Scientist: The target is a DUF6950 domain-containing protein from Bosea spartocytisi: MTLADYLRDGAARPFAWDACDCCSWACAWVMLRRGVDPSQPWRGRYRTARGAIRQIRRAGGDFLDVVSKAMAAAGLVETSEPQSGDVGLVQTPAGLALAIRTPLGWAAKAERGIAAAPFRCLRAWSV

The starting binder is a nanobody: QVQLVESGGGLVQAGGSLRLSCAASGFTVSNYIMYWYRQAPGKEREWVAAILAVSGAAEYADSVKGRFTISRDNAKNTVYLQMNSLKPEDTAVYYCYVSRGGNYWGQGTQVTVSA

Structure prediction before any mutation:
Amino acid sequence: MTLADYLRDGAARPFAWDACDCCSWACAWVMLRRGVDPSQPWRGRYRTARGAIRQIRRAGGDFLDVVSKAMAAAGLVETSEPQSGDVGLVQTPAGLALAIRTPLGWAAKAERGIAAAPFRCLRAWSV
Amino acid sequence: QVQLVESGGGLVQAGGSLRLSCAASGFTVSNYIMYWYRQAPGKEREWVAAILAVSGAAEYADSVKGRFTISRDNAKNTVYLQMNSLKPEDTAVYYCYVSRGGNYWGQGTQVTVSA
């Protein structure tokens, strides 16, 4: 499947903390591209924003550190020049989220589809 | 309650075909990415195929690409794995999987491919 197919499907799916949230959506893309799910340690263990934060903190450290360790364990290499289809941890108005790089900026899962903008990227990984 | 029940496994000679079914209840399969995994004895469970929720687009592990086809029948709330040109290395327990408020696995169905 293409990045465009995945973005279209994500835009049509409602946001749900247990199936399609700000972290699991991008990690499912990595799974489909690389055969490994970076979020597997915490995927599906929450139904609310508070629960999702709790599961991430249980994995140890702050959010950036936890995500970075998970990406490294999944074999993803950090990049300072993200390309379309790469993933990054970005700052959105709703908080930190994992997003997928597109020609138009970063696409992150939002309550009503996909929010795409040139969000500030804290760290990115080649996919 | 979310439940996944696989069926269609069996013994088949190399080069043969099987179709696995995953009957789902407690949720609508077309609202979630549905996955097939497999686990050979003494090995880690490995991903085989996935089907996207809305579009129904499919993706496959390299080892099965061109031989296996994932599909679904929304009216029956069922996901399928058509396995063609089977090889002895395809011998494994095959699991249906969904992530939905938790990790949900079926009981698995055994596929055995003889040389």

Where does it sit?

Colleague: Numbering each chain sequentially, CDR2 meets the target's M1, its helical Y6, D9 and A12, and the adjoining R13. Framework residues Y37 and W47 cover the target's helical M31. CDR1 reaches target A19, and CDR3 meets target loops at D18 and R43. All structures and binding effects here are model predictions, with no assay behind them.

Scientist: Take Y104F in CDR3, where the tyrosine only grazes the target's R47. Is it harmful or helpful?

Colleague: Neither, by the prediction, so the parent, our best design so far, stays. F104 makes no lasting target contact, and the hydroxyl seems to contribute little in this setting.

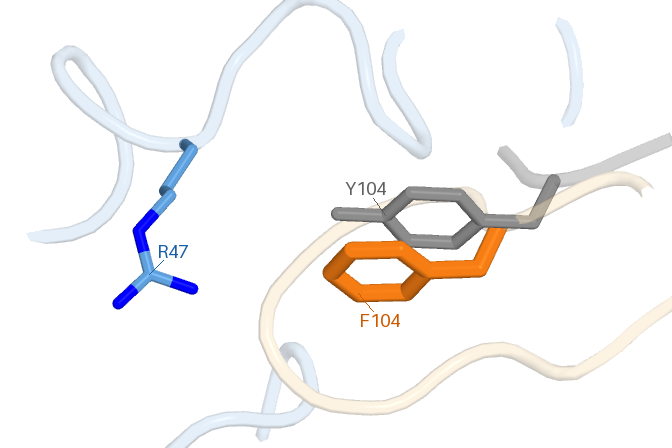
Y104F near target R47, with the old side chain gray, the new one orange and target residues blue. Dashes in these pictures mark polar contacts in a single prediction; the text goes by what most predictions agree on, which may be fewer bonds.

Scientist: In CDR2, the backbone of S55 hydrogen-bonds to target D9. Does S55R improve complementarity?

Colleague: No, predicted binding is about unchanged, and we keep the parent. Arginine could in principle pair with aspartate, but the model cannot place this candidate reliably, so no such pairing can be claimed.

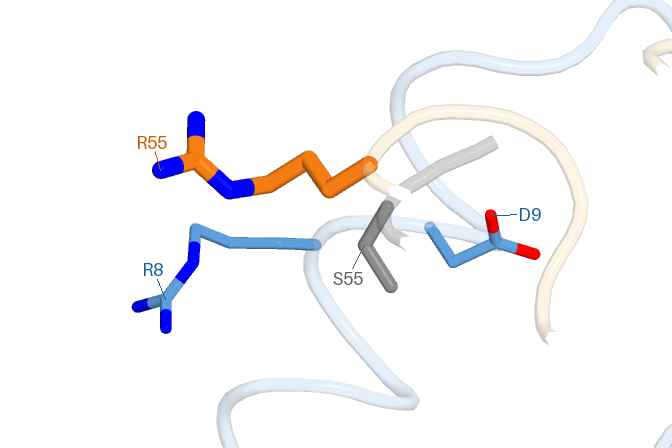
S55R with target R8 and D9.

Scientist: S99 in CDR3 rests against target R43. How does S99G look for binding?

Colleague: Unremarkable, with computed binding much the same, so it isn't kept. Glycine only brushes R43, while the binder's N31 picks up target P14. The serine side chain probably offers little to lose.

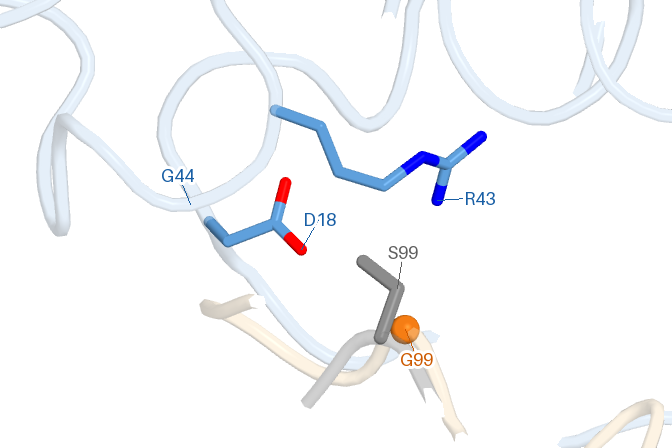
S99G with target D18, R43 and G44.

Scientist: V54 in CDR2 lies against target D9, A12 and R13, its backbone bonded to D9. R100 in CDR3 just reaches target D18. Would swapping in V54R/R100N be an upgrade?

Colleague: Yes, a large predicted upgrade, and this becomes the parent. R54 keeps the D9 bond and the A12 contact. The backbones of N100 and G101 now hydrogen-bond to target D18 and R47, replacing G101's backbone-to-backbone link with D18, and S99 bonds to D18 too. CDR3 may be better seated, though the mutations come together and neither can take the credit alone.

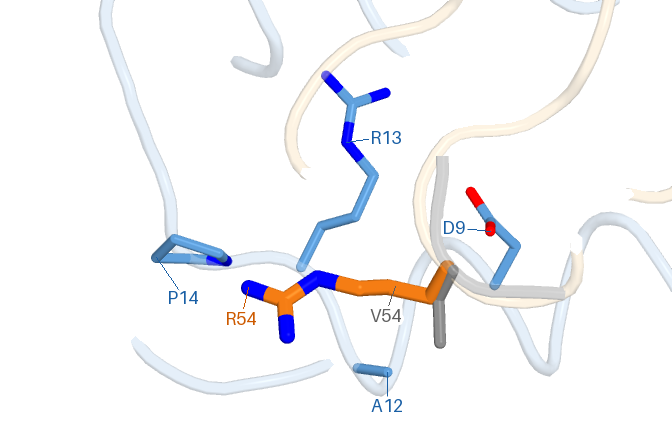
V54R with target D9, A12, R13 and P14.

Scientist: Y32 in CDR1 leans on target A19, and G101 has those backbone bonds to D18 and R47. Would Y32S/G101E bind more weakly than the parent, or more strongly?

Colleague: Much more weakly, the model predicts, and its placement is uncertain. Serine gives up the ring, while glutamate brings bulk and negative charge close to target D18. Either could be responsible.

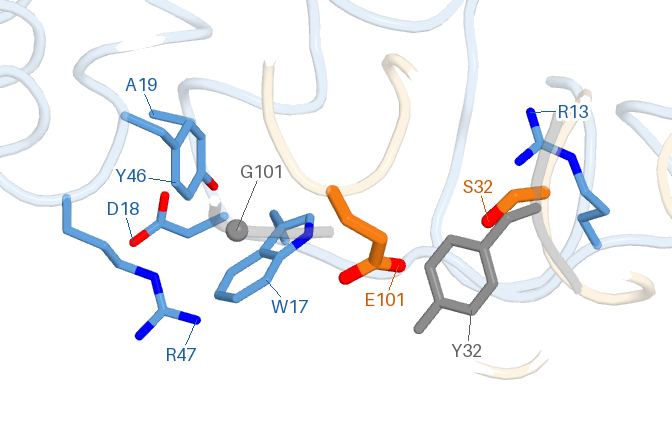
Y32S/G101E with target R13, W17, D18, A19, Y46 and R47.

Scientist: Y32 still meets target A19, and R54 touches target A12 and bonds to D9 through its backbone. Does Y32R/R54K compromise recognition?

Colleague: Yes, predicted recognition suffers badly, so the parent stands. There is no trustworthy structure to inspect. Lysine preserves the charge at 54, so keeping that charge is apparently not enough, but I can't separate the two mutations.

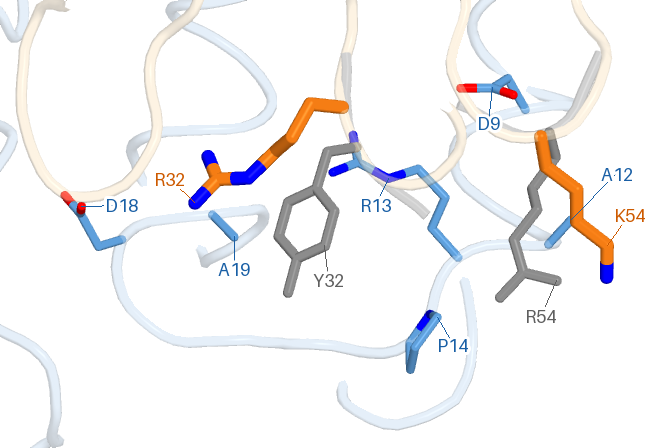
Y32R/R54K with target D9, A12, R13, P14, D18 and A19.

Scientist: In this parent, S99 hydrogen-bonds to target D18 and sits against R43. Is S99R harmful or helpful?

Colleague: Helpful, according to the model, and it is carried forward. R99 forms salt bridges with target D18 and D37, hydrogen-bonds to S39, Y46 and the D18 backbone, and still lies along R43. The binder's N103 also meets R43, though N100 loses its bond to R47. A long, positive side chain likely reaches acidic and polar groups that serine and glycine cannot.

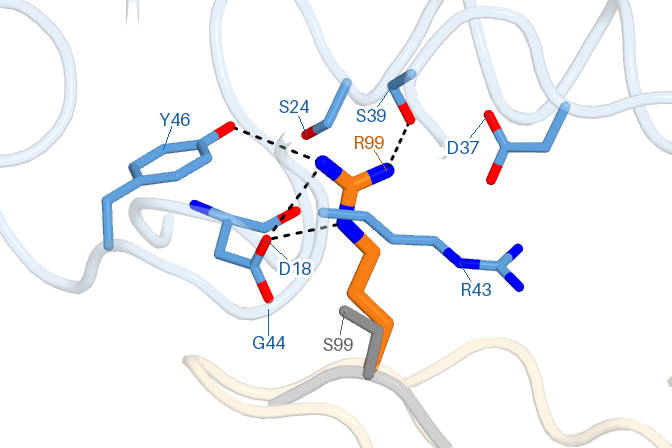
S99R with target D18, S24, D37, S39, R43, G44 and Y46.

Scientist: E59 in CDR2 hydrogen-bonds to the backbone of target M1 and touches M1 and L32, while G101 holds D18 and R47. Does E59S/G101L improve complementarity?

Colleague: No, computed binding worsens sharply, and both are dropped. S59 touches M1 without the bond, and L101 hardly reaches D18. The binder seems to shift: its I33 meets target L32 and its Y35 and Y37 meet M31, while W47 leaves M31 and CDR1 leaves P14 and A19. Weakening both ends of the interface may explain that.

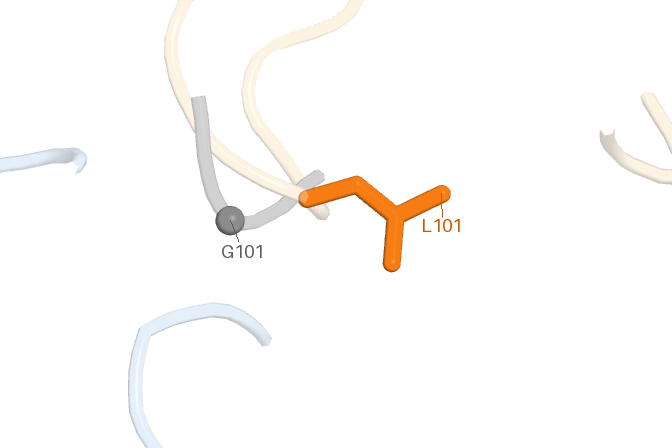
G101L, with the old binder laid onto the new pose and no target residue close enough to draw.

Scientist: N31 in CDR1 contacts target P14, and its backbone bonds to R13. G101 is bonded as before. How does N31A/G101S look?

Colleague: Poor; predicted binding deteriorates greatly, with no dependable pose, so we keep the parent. Glutamate, leucine and now serine at 101 all appear in much worse candidates. The loop may need glycine's compactness or backbone freedom, although each candidate carries a second mutation.

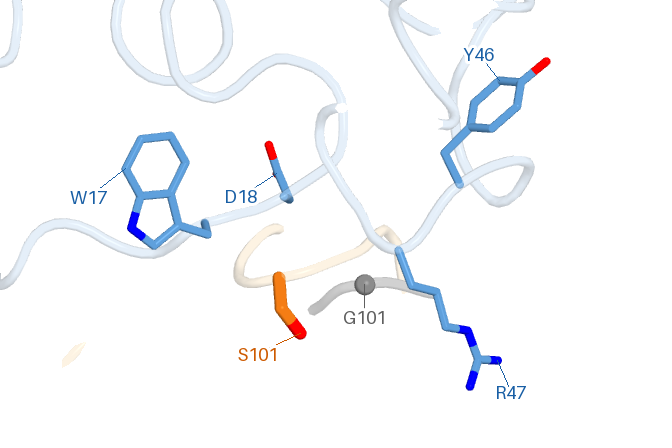
G101S with target W17, D18, Y46 and R47.

Scientist: A58 in CDR2 makes only glancing contact with target M1. Suppose someone swapped in A58G. Would that be an upgrade?

Colleague: No, a steep downgrade in the prediction, and the docking becomes uncertain. So slight a contact doesn't explain it. Glycine might loosen the stretch of backbone that presents E59.

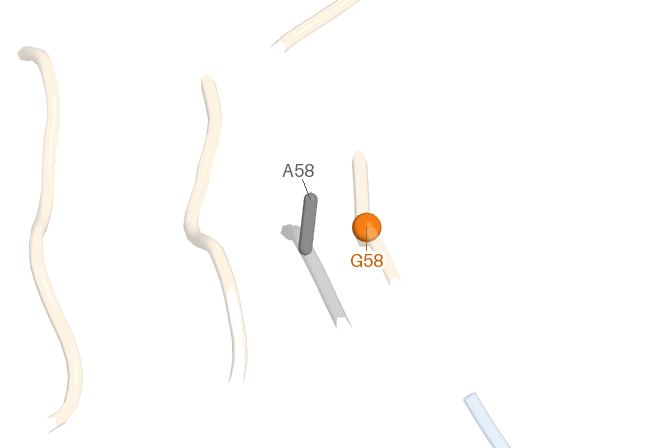
A58G, with no target residue close enough to draw.

Scientist: G102 in CDR3 skims target D18 and G44. Would G102E bind more weakly or more strongly?

Colleague: Far more weakly, the model expects, so it is set aside. The pose is unreliable, but glutamate could crowd the loop or be repelled by D18. This time a single mutation isolates the effect to a glycine position.

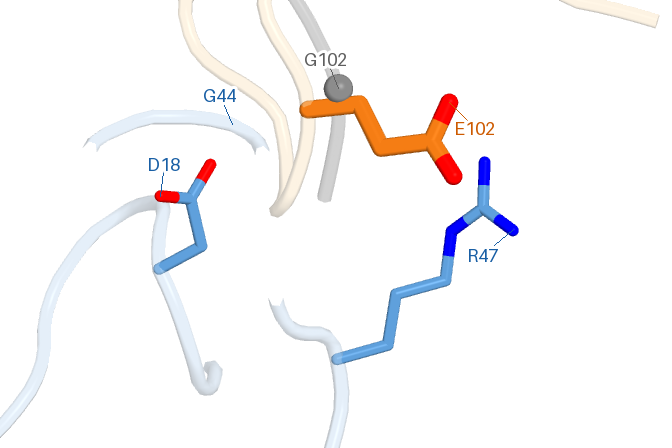
G102E laid onto the parent's pose, with target D18, G44 and R47.

Scientist: A53 in CDR2 touches target R13, with a backbone bond to D9. Does A53Y compromise recognition?

Colleague: Yes, severely in the prediction, and alanine stays. Y53 keeps the bond and spreads over D9, A12 and R13. But the binder's N31 loses P14, R54 loses R13, and R99 loses its bond to Y46. The ring perhaps gains local contact by disturbing the fit elsewhere.

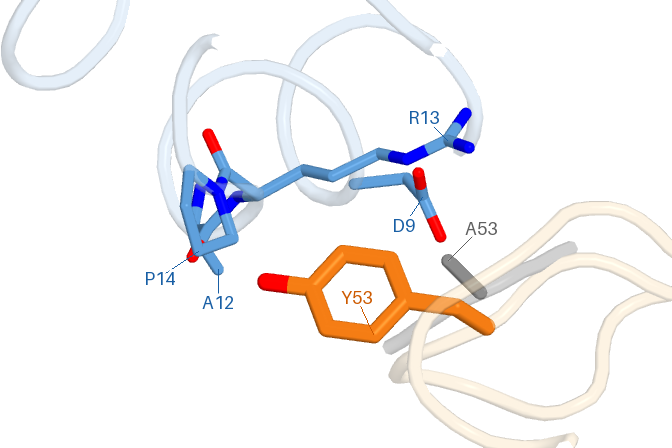
A53Y with target D9, A12, R13 and P14.

Scientist: Back to S55, with its backbone bond to target D9. Is S55T harmful or helpful?

Colleague: Helpful, the model says, making this the new parent. Yet T55 has no persistent target contact, and A53 and R54 lose their D9 bonds too. The binder's I33 takes over target R13 from A53, and A57 meets M1. Branched threonine may reshape the loop, but the contacts don't clearly explain the gain.

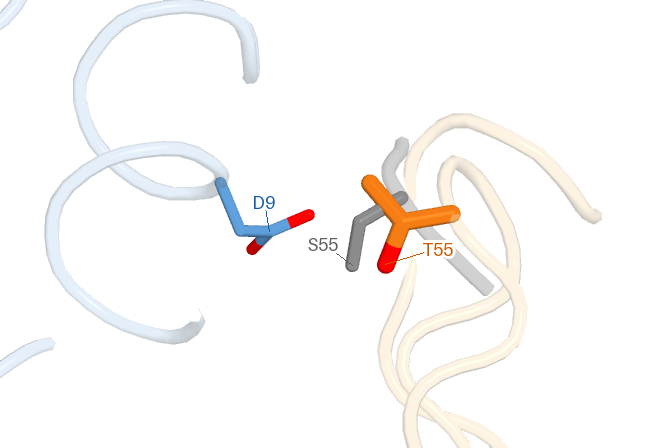
S55T with target D9.

Scientist: R99 now has a salt bridge to target D18, bonds to its backbone and to S39, and lies along R43. N103 touches R43 and bonds to its backbone. Does R99V/N103V improve complementarity?

Colleague: No, modelled binding is far worse, and the parent holds. V99 touches D18, A19 and R43, and V103 touches R43, but the polar bonds are gone. The binder's Y97 also loses its bond to R43, and CDR1 leaves P14 and A19, while A57 gains target D5. Nonpolar contact seems a poor substitute on this charged patch, though the positions aren't separated.

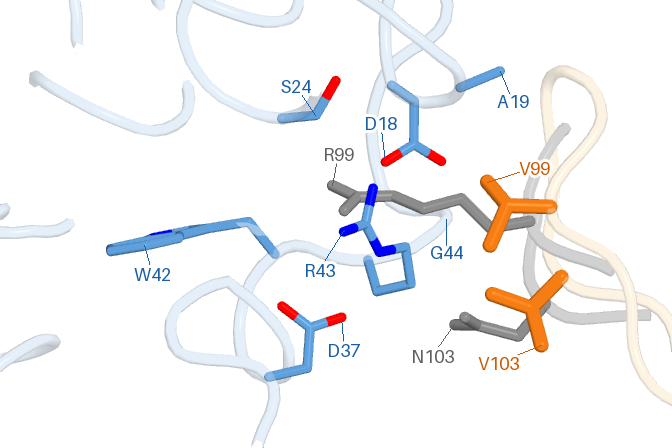
R99V/N103V with target D18, A19, S24, D37, W42, R43 and G44.

Scientist: Y32 rests on target A19. How does Y32H look by itself?

Colleague: Unremarkable; predicted binding is about level, so tyrosine stays. H32 only lightly meets target R13 and A19. A smaller ring seems tolerable, which suggests the snug A19 contact is not essential.

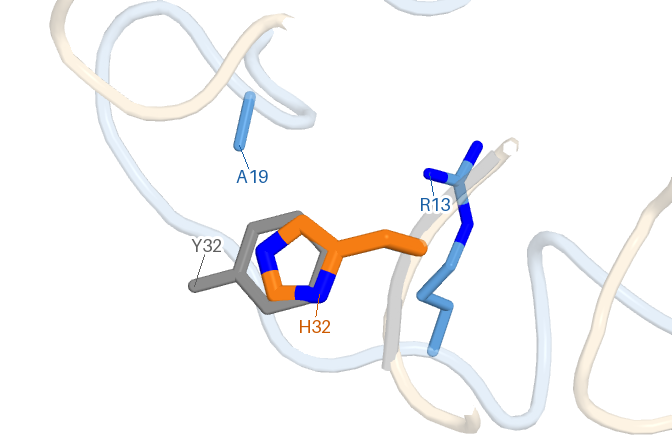
Y32H with target R13 and A19.

Scientist: R54 lies against target A12. Would R54S be an upgrade?

Colleague: No, a predicted downgrade, so arginine stays. S54 hydrogen-bonds to target D9 but gives up A12. That bond apparently doesn't repay the loss of arginine's reach or charge.

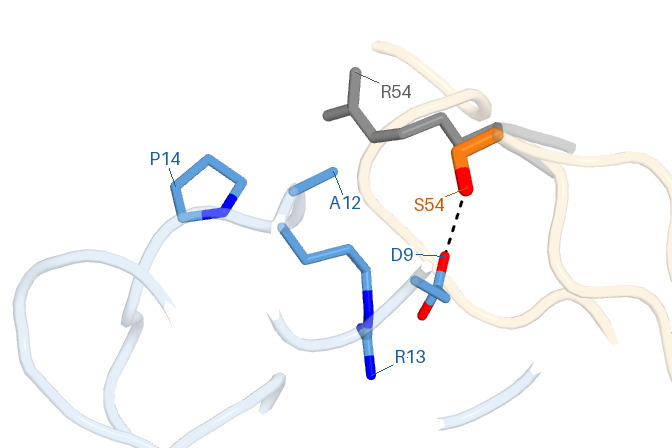
R54S with target D9, A12, R13 and P14.

Scientist: Which design comes out best overall?

Colleague: The one carrying V54R/S55T/S99R/R100N. It is predicted to bind far better than the start, with a confidently modelled interface: QVQLVESGGGLVQAGGSLRLSCAASGFTVSNYIMYWYRQAPGKEREWVAAILARTGAAEYADSVKGRFTISRDNAKNTVYLQMNSLKPEDTAVYYCYVRNGGNYWGQGTQVTVSA

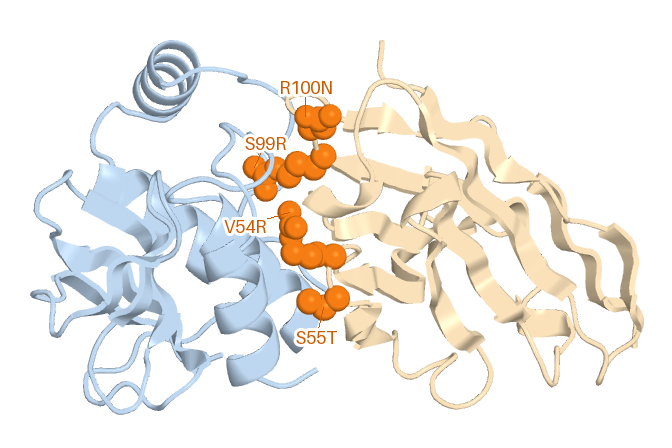
The final complex, with the target pale blue, the binder pale orange and side chains that differ from the start as orange spheres.

Scientist: So what does this target want from a binder?

Colleague: The predictions favor a polar CDR3 against the target's charged loops. Arginine at binder position 99 engages target D18, S39 and R43. Glycines suit 101 and 102, with the backbone of 101 bonding to D18 and R47. Y97 and N103 hydrogen-bond to R43, and Y104 to R47, although its hydroxyl seems dispensable in the starting design. Asparagine at 100 is supported only together with R54.

Around the target's helices, they favor alanines at 53 and 58, arginine at 54 against A12, and threonine at 55. The binder's L52 covers target M1, Y6 and D9, E59 bonds to M1, and W47 covers M31. In CDR1, N31, Y32 and I33 meet target P14, A19 and R13, with histidine tolerated at 32.

They disfavor a bulky ring at 53, serine at 54, glycine at 58, glutamate at 102 and valines at 99 and 103 together. Replacing G101 also looks risky, though it never changes alone.